How can a small protein cover a surface that mixes greasy side chains with amides, positive charges and glycine-rich loops? Burying the greasy parts is generally favorable, but polar groups that lose their water need new partners. A 73-residue minibinder faces this problem on a BadM/Rrf2 family transcriptional regulator from Verrucomicrobiota.

Target sequence: MKLSVKSDYATRAILSLARRHGNREVCRVEEIARENGVPPNYLVQILIELKSADIVRSVRGKAGGYQLARSPAEITFGDVLRCVHGALFDSPALIDDACPVQLRECWKRLRCAVESEASDINFQQLVEAGADPARMFYI

Starting binder: MSYAELIEEMKEYFEENDPEFWEDFMDMYGGIENPEDLVFALFAYMEHEGPEYAEYFRENYPEFYEEWERYFQ

The predicted pose of the binder on its target:
Amino acid sequence: MKLSVKSDYATRAILSLARRHGNREVCRVEEIARENGVPPNYLVQILIELKSADIVRSVRGKAGGYQLARSPAEITFGDVLRCVHGALFDSPALIDDACPVQLRECWKRLRCAVESEASDINFQQLVEAGADPARMFYI
Amino acid sequence: MSYAELIEEMKEYFEENDPEFWEDFMDMYGGIENPEDLVFALFAYMEHEGPEYAEYFRENYPEFYEEWERYFQ
């Protein structure tokens, strides 16, 4: 698995929206980009993909922008990664009948471990970790 | 052709063919000041919100569209 800068930028964008979720704040694209050091054009691509997955929603009009479509507690790290990266772990061995069963089981265990860790982290936890440096060690 | 010239040509196209599409785009993304960033944002927007326009610009400005596609690979 090779994570791209797109995955990093996407998680940064969602964290910015998560910090503002409690106020139902709509965030401007240029503000999200500036806050996170993300090229604005790249951020537009990411937000459109996240919208298609119902992770964010757009608000039209002159005060338009983006907000989370769901609570930060309902958005896992894995949800964002799967949206912009695709499968977190994918091996041809998982579906190849010629692969010996003991190797296929090994690959399955690795897949399950990656998916489990990515599902255990949500954006509410990340917001709380950023607000209290002592909690940074428990993410 | 520069990205500043391209964004003006795209604006003229939409003002003649679908001005509401241009207004919606600019309302959401017009705070992007750099012309290259704005063109690339419009390509992404068209791919999702107006694929017939994406097809038109892919056919008529392939060098810019190819540069965008490579940038996000």
């Amino acid at each position: 698995m090779k994570l791209s800068v797109k995955s990093d930028y996407a998680t940064r964008a969602i964290l910015s929206l998560a910090r503002r979720h409690g106020n139902r704040e709509v965030c401007r694209v240029e503000e999200i980009a500036r806050e996170n050091g993300v090229p604005p054009n790249y951020l537009v691509q990411i937000l459109i993909e996240l919208k298609s997955a119902d992770i964010v929603r757009s608000v039209r009009g002159k005060a338009g922008g983006y907000q989370l479509a769901r609570s930060p507690a309902e958005i896992t790290f894995g949800d964002v990664l799967r949206c912009v990266h695709g499968a977190l772990f994918d091996s041809p061995a998982l579906i190849d009948d010629a692969c010996p069963v003991q190797l296929r089981e090994c690959w399955k265990r690795l897949r399950c471990a990656v998916e489990s860790e990515a599902s255990d982290i949500n954006f509410q936890q990340l917001v709380e970790a950023g607000a209290d440096p002592a909690r940074m060690f428990y993410i | 052709m520069s990205y500043a010239e391209l964004i003006e040509e795209m604006k003229e196209y939409f003002e003649e063919n679908d001005p509401e599409f241009w207004e919606d785009f600019m309302d959401m993304y017009g705070g992007i000041e750099n012309p290259e960033d704005l063109v690339f944002a419009l390509f992404a927007y068209m791919e999702h919100e107006g694929p017939e326009y994406a097809e038109y610009f892919r056919e008529n400005y392939p060098e810019f569209y190819e540069e965008w596609e490579r940038y996000f690979q």

All structures and effects on binding here are computed from a model of the interface, not measured. Each round makes substitutions in the reference, the best binder so far.

## Round 1: Asp37Glu and Tyr71Phe

Problem: Binder Asp37 hydrogen-bonds to target Asn41, while Tyr71 grazes target Pro39 and Asn41. Is there any binding benefit from Asp37Glu with Tyr71Phe?

Solution: None; the pair is a predicted liability. The model cannot place the binder reliably, and neither substitution can be blamed alone.

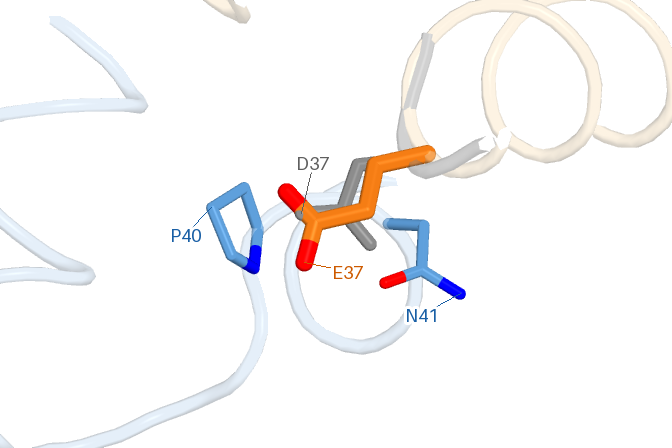
Asp37Glu, with the old side chain gray, the new one orange, and target Pro40 and Asn41 blue. Here and below, any dashes link polar atoms that lie close in one sampled model; the discussion ignores those that don't recur across predictions.

## Round 2: His48Met

Problem: Binder His48 rests against target Ile48. Is the His48Met variant a stronger binder than the reference?

Solution: No, it is predicted to be weaker. Methionine still meets Ile48, and binder Glu49 gains a salt bridge to target Arg60. With target Lys51 nearby, this position may prefer a polar side chain.

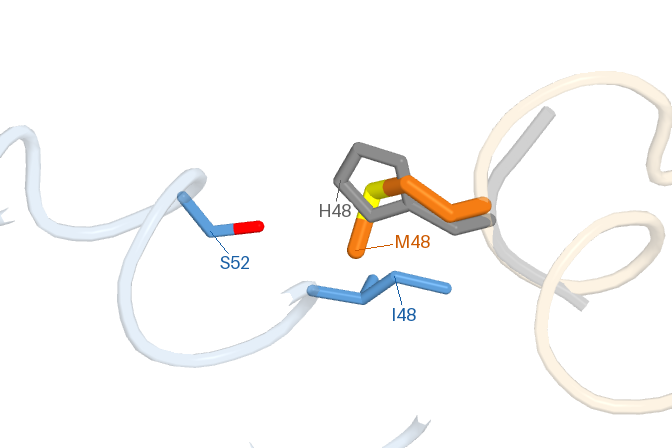
His48Met beside target Ile48 and Ser52.

## Round 3: Ala41Val and Tyr71Leu

Problem: Binder Ala41 sits against target Val44, and Tyr71 skims target Pro39 and Asn41. Does Ala41Val with Tyr71Leu weaken binding?

Solution: Yes, in the prediction it does. No dependable arrangement emerges. Branched valine may crowd a space suited to alanine, though Tyr71Leu could also contribute.

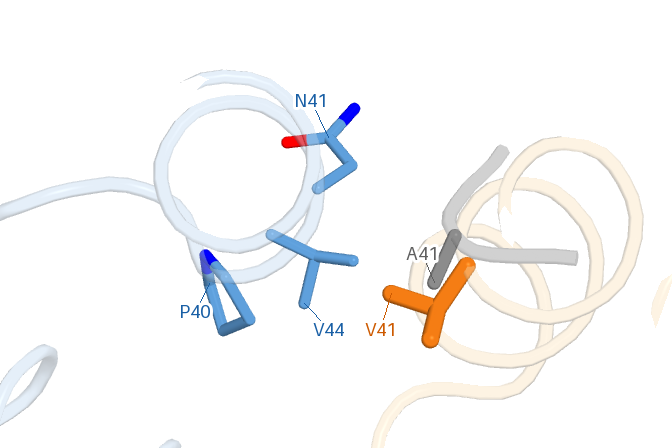
Ala41Val near target Pro40, Asn41 and Val44.

## Round 4: Glu36Asp and Asp37Asn

Problem: Binder Glu36 has no lasting target contact, whereas Asp37 hydrogen-bonds to target Asn41. Does binding benefit from Glu36Asp with Asp37Asn?

Solution: No, predicted binding suffers. Both changes are chemically modest, and the modelled complex is too uncertain to explain the loss.

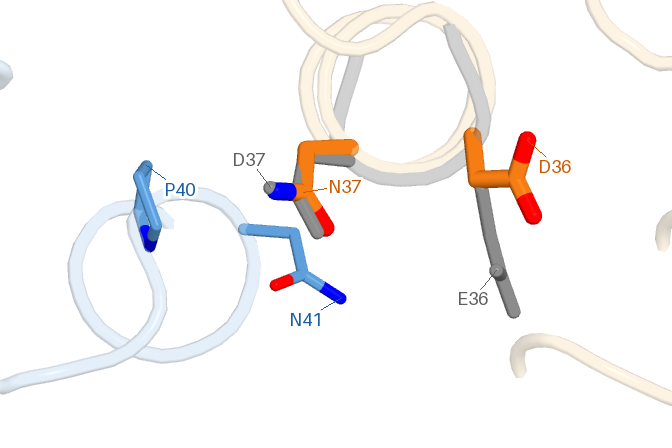
Glu36Asp and Asp37Asn with target Pro40 and Asn41.

## Round 5: Phe40Asn and Tyr71Asn

Problem: Binder Phe40 lies against target Asn41, and Tyr71 brushes target Pro39 and Asn41. Do Phe40Asn and Tyr71Asn make a stronger binder?

Solution: No, predicted binding is about equivalent, so the reference stays. Asn40 still touches target Asn41, while Asn71 has no steady partner. Neither ring seems essential, although opposing effects could cancel.

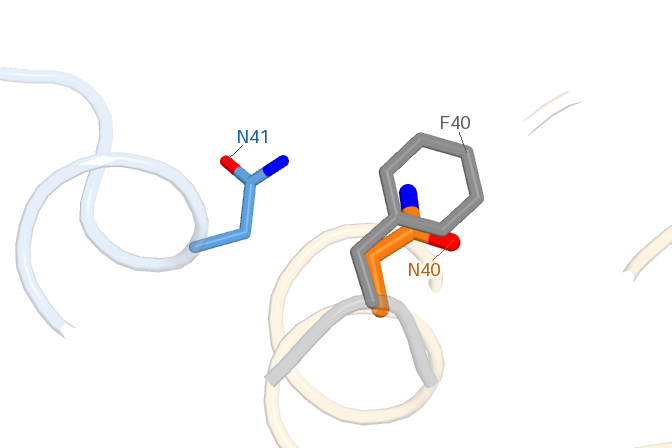
Phe40Asn beside target Asn41.

## Round 6: Trp68Tyr

Problem: Binder Trp68 makes only glancing contact with target Gln45. Does Trp68Tyr weaken binding?

Solution: Yes, computed binding falls. The smaller tyrosine loses even that touch. So faint a contact hardly explains the result; tryptophan may also support the binder's own fold.

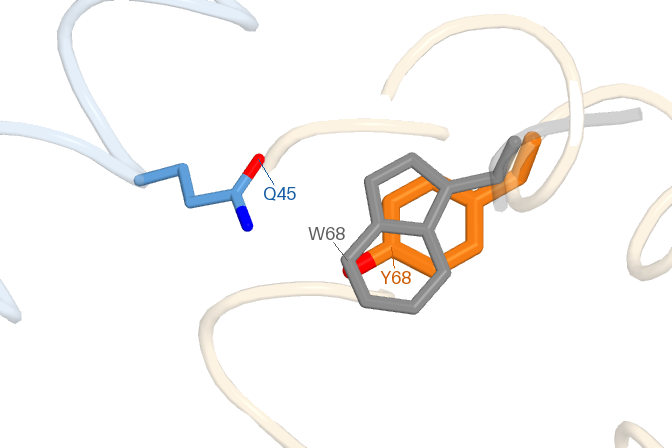
Trp68Tyr near target Gln45.

## Round 7: Ala44Gly

Problem: Binder Ala44 lightly touches target Val44, Gln45 and Ile48. Is anything gained from Ala44Gly?

Solution: Nothing; it is a predicted liability. The touch on Val44 disappears, and flexible glycine probably also destabilizes the binder's third helix.

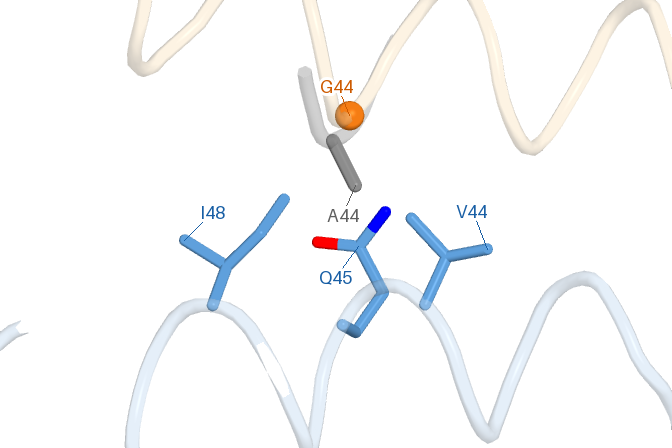
Ala44Gly facing target Val44, Gln45 and Ile48.

## Round 8: Met28Tyr and His48Leu

Problem: Binder Met28 lies along target Gly64, Gly65 and Tyr66, and His48 meets target Ile48. Is the variant with Met28Tyr and His48Leu stronger than the reference?

Solution: No, it is predicted to be far weaker, with no trustworthy placement. A rigid ring may fit the glycine loop poorly, leucine may lack useful polarity, or both.

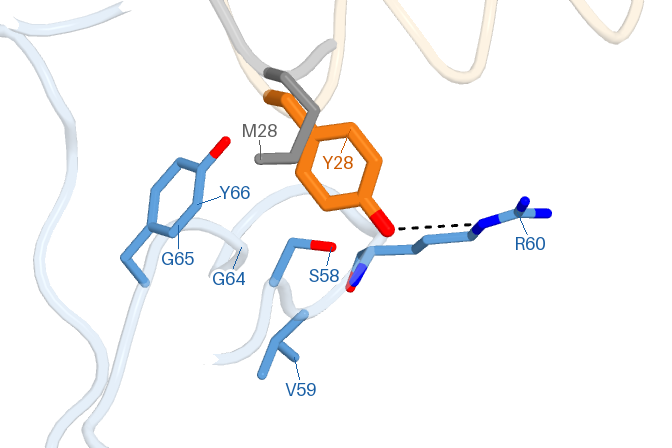
Met28Tyr near target Gly64, Gly65 and Tyr66.

## Round 9: Asp37Leu

Problem: Binder Asp37 both touches and hydrogen-bonds to target Asn41. Does Asp37Leu weaken binding?

Solution: Yes, predicted binding drops sharply, and the binder's position becomes uncertain. Leucine resembles aspartate in shape but is nonpolar, so polarity probably matters beside the target's amide.

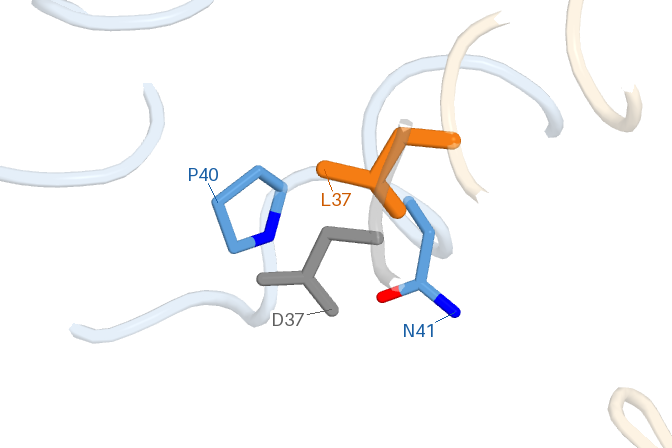
Asp37Leu beside target Pro40 and Asn41.

## Round 10: Asp37Gln and His48Asp

Problem: Binder Asp37 bonds to target Asn41, and His48 leans on target Ile48. Is there any benefit from Asp37Gln with His48Asp?

Solution: Yes, a predicted benefit, and both substitutions enter the reference. Gln37 gives up the hydrogen bond but stays polar and lies against target Pro40 and Asn41. Asp48 keeps the Ile48 contact and adds a salt bridge to target Lys51, while binder Glu49 gains one to target Arg60. Charge pairing plausibly helps, but this round cannot divide the credit.

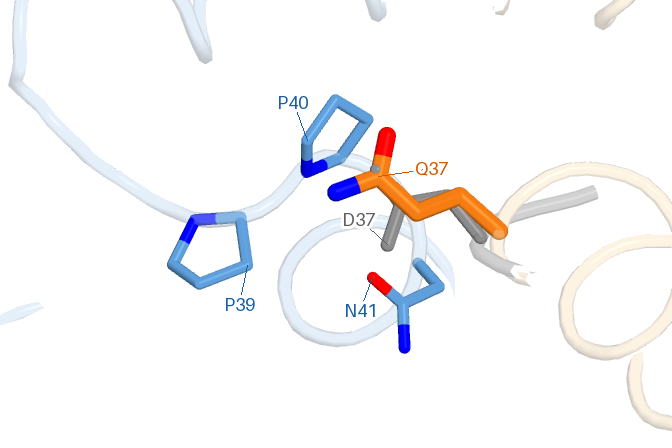
Asp37Gln with target Pro39, Pro40 and Asn41.

## Round 11: Asp24Trp and Tyr29Ile

Problem: Binder Asp24 forms a salt bridge with target Arg60. Tyr29 nestles among target Val29, Val44 and Tyr66, hydrogen-bonding to the last. Do Asp24Trp and Tyr29Ile give a stronger binder?

Solution: No, a far weaker one is predicted. Trp24 touches target Arg60 and Gly61 without pairing charges, and Ile29 retains only target Val29. Binder Met28 trades target Gly64 and Gly65 for contact and a backbone hydrogen bond with Val29, and binder Asp27 leaves Gly61. The new contacts apparently cannot replace those lost.

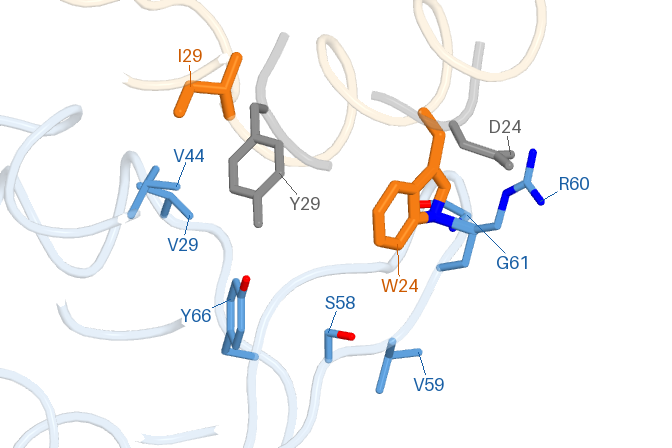
Asp24Trp and Tyr29Ile with target Val29, Val44, Arg60 and Tyr66.

## Round 12: Asp27Gly

Problem: Binder Asp27 touches target Gly61 and Lys62, and its backbone hydrogen-bonds to target Arg28. Does Asp27Gly weaken binding?

Solution: No, predicted binding looks unaffected, and the reference keeps Asp27. Glycine retains the Arg28 bond and adds a backbone-to-backbone bond with target Gly64, perhaps offsetting the lost contacts.

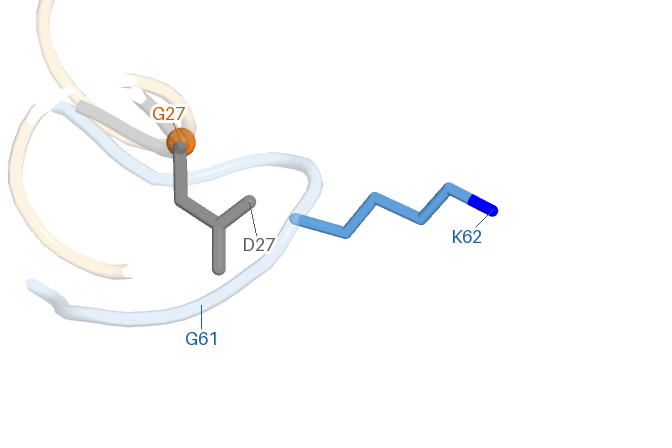
Asp27Gly beside target Gly61 and Lys62.

## Round 13: Asp48Met

Problem: Binder Asp48 contacts target Ile48 and pairs with target Lys51. Does Asp48Met offer any benefit?

Solution: None; it is a large predicted liability. Methionine reaches target Ile48 and Ser52 but cannot form the salt bridge. This single substitution suggests that charge is worth more here than added greasy contact.

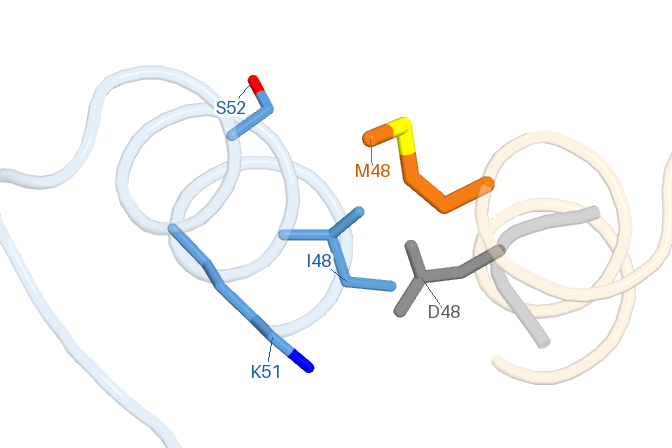
Asp48Met with target Ile48, Lys51 and Ser52.

## Round 14: Met28Leu and Asp48Trp

Problem: Binder Met28 covers target Gly64, Gly65 and Tyr66, while Asp48 engages target Ile48 and Lys51. Is binding stronger with Met28Leu and Asp48Trp?

Solution: No, it is computed to be much weaker, with no reliable bound structure. Losing the negative charge probably hurts, and leucine's own effect remains unknown.

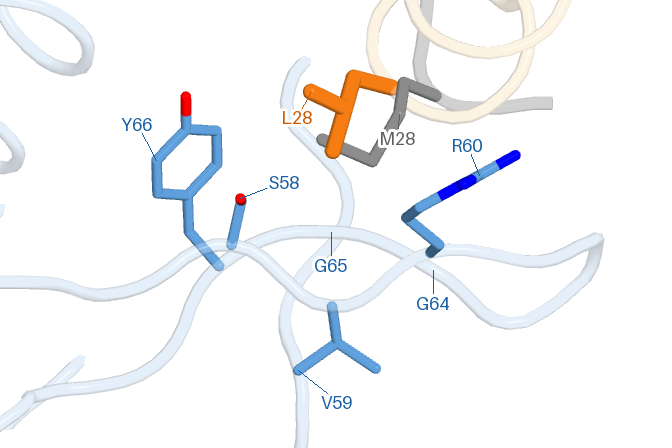
Met28Leu near target Gly64, Gly65 and Tyr66.

## Round 15: Tyr29Asp and Phe72Asp

Problem: Binder Tyr29 contacts target Val29, Val44 and Tyr66, and Phe72 rests on target Asn41, Tyr42 and Gln45. Do Tyr29Asp and Phe72Asp weaken binding?

Solution: Yes, severely in the prediction, and the model settles on no convincing complex. Swapping two broad rings for short acids likely removes packing and puts charge against nonpolar surface.

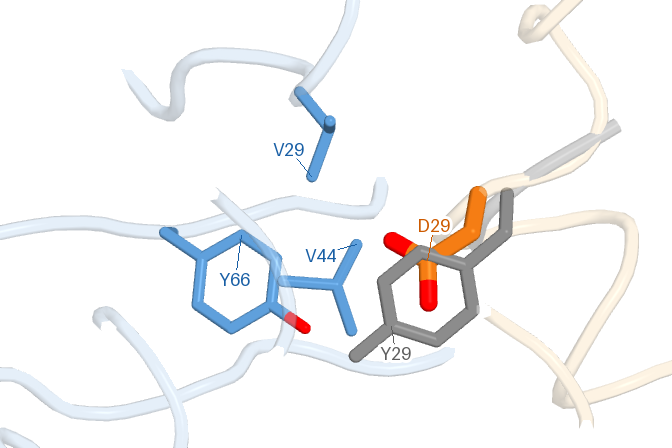
Tyr29Asp facing target Val29, Val44 and Tyr66.

## Round 16: Phe40His

Problem: Binder Phe40 presses against target Asn41. Is there any benefit from Phe40His?

Solution: Yes, a large predicted benefit, and this variant becomes the reference. Histidine keeps the contact and adds a hydrogen bond to Asn41, which phenylalanine cannot offer. Asparagine made no such bond in round 5, so the placement of the polar atoms probably matters too.

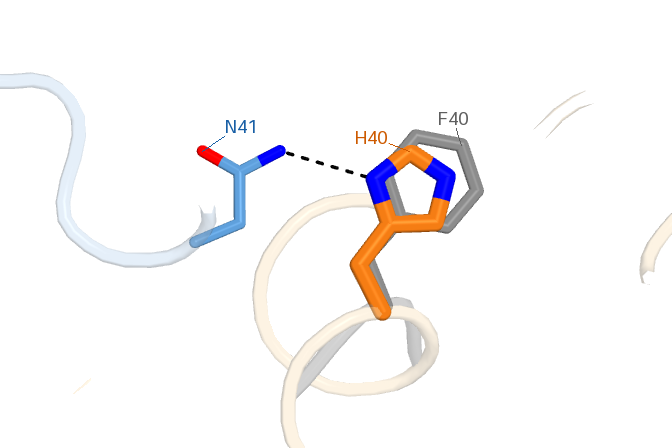
Phe40His beside target Asn41.

## What the predictions favor

The best design carries Asp37Gln, Phe40His and His48Asp. Its interface is confidently modelled, and it is predicted to bind far better than the starting binder.

Final binder: MSYAELIEEMKEYFEENDPEFWEDFMDMYGGIENPEQLVHALFAYMEDEGPEYAEYFRENYPEFYEEWERYFQ

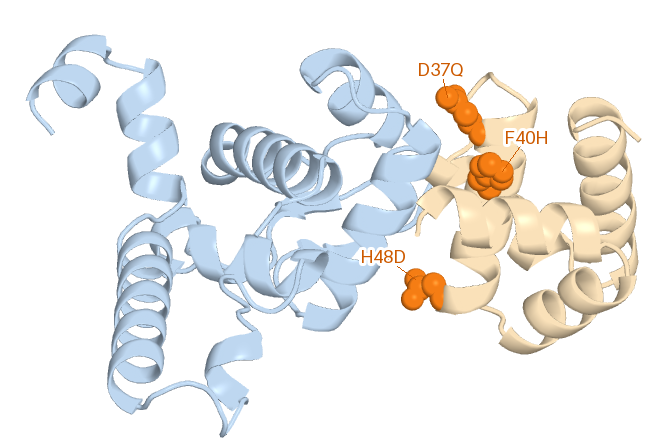
The final complex, with the target pale blue, the binder pale orange, and side chains that differ from the start as orange spheres.

The predictions favor well-placed polar partners along the binder's third helix: histidine at 40 to hydrogen-bond with target Asn41, and aspartate at 48 to pair with target Lys51. Glutamine fits at 37, although its own contribution is not isolated. Binder Asp24 and Glu49 supply further negative charge opposite target Arg60 and Lys51.

Broad packing comes from binder Met28 on the glycine loop, Tyr29 among target Val29, Val44 and Tyr66, and Phe72 by target Tyr42, though these are tested only in paired substitutions. The predictions also favor keeping binder Trp68, Ala44 and, less certainly, Ala41, while positions 27 and perhaps 71 look tolerant. They argue against leucine at 37, greasy replacements at 48, glycine at 44, and trading the rings at 29 and 72 for acids.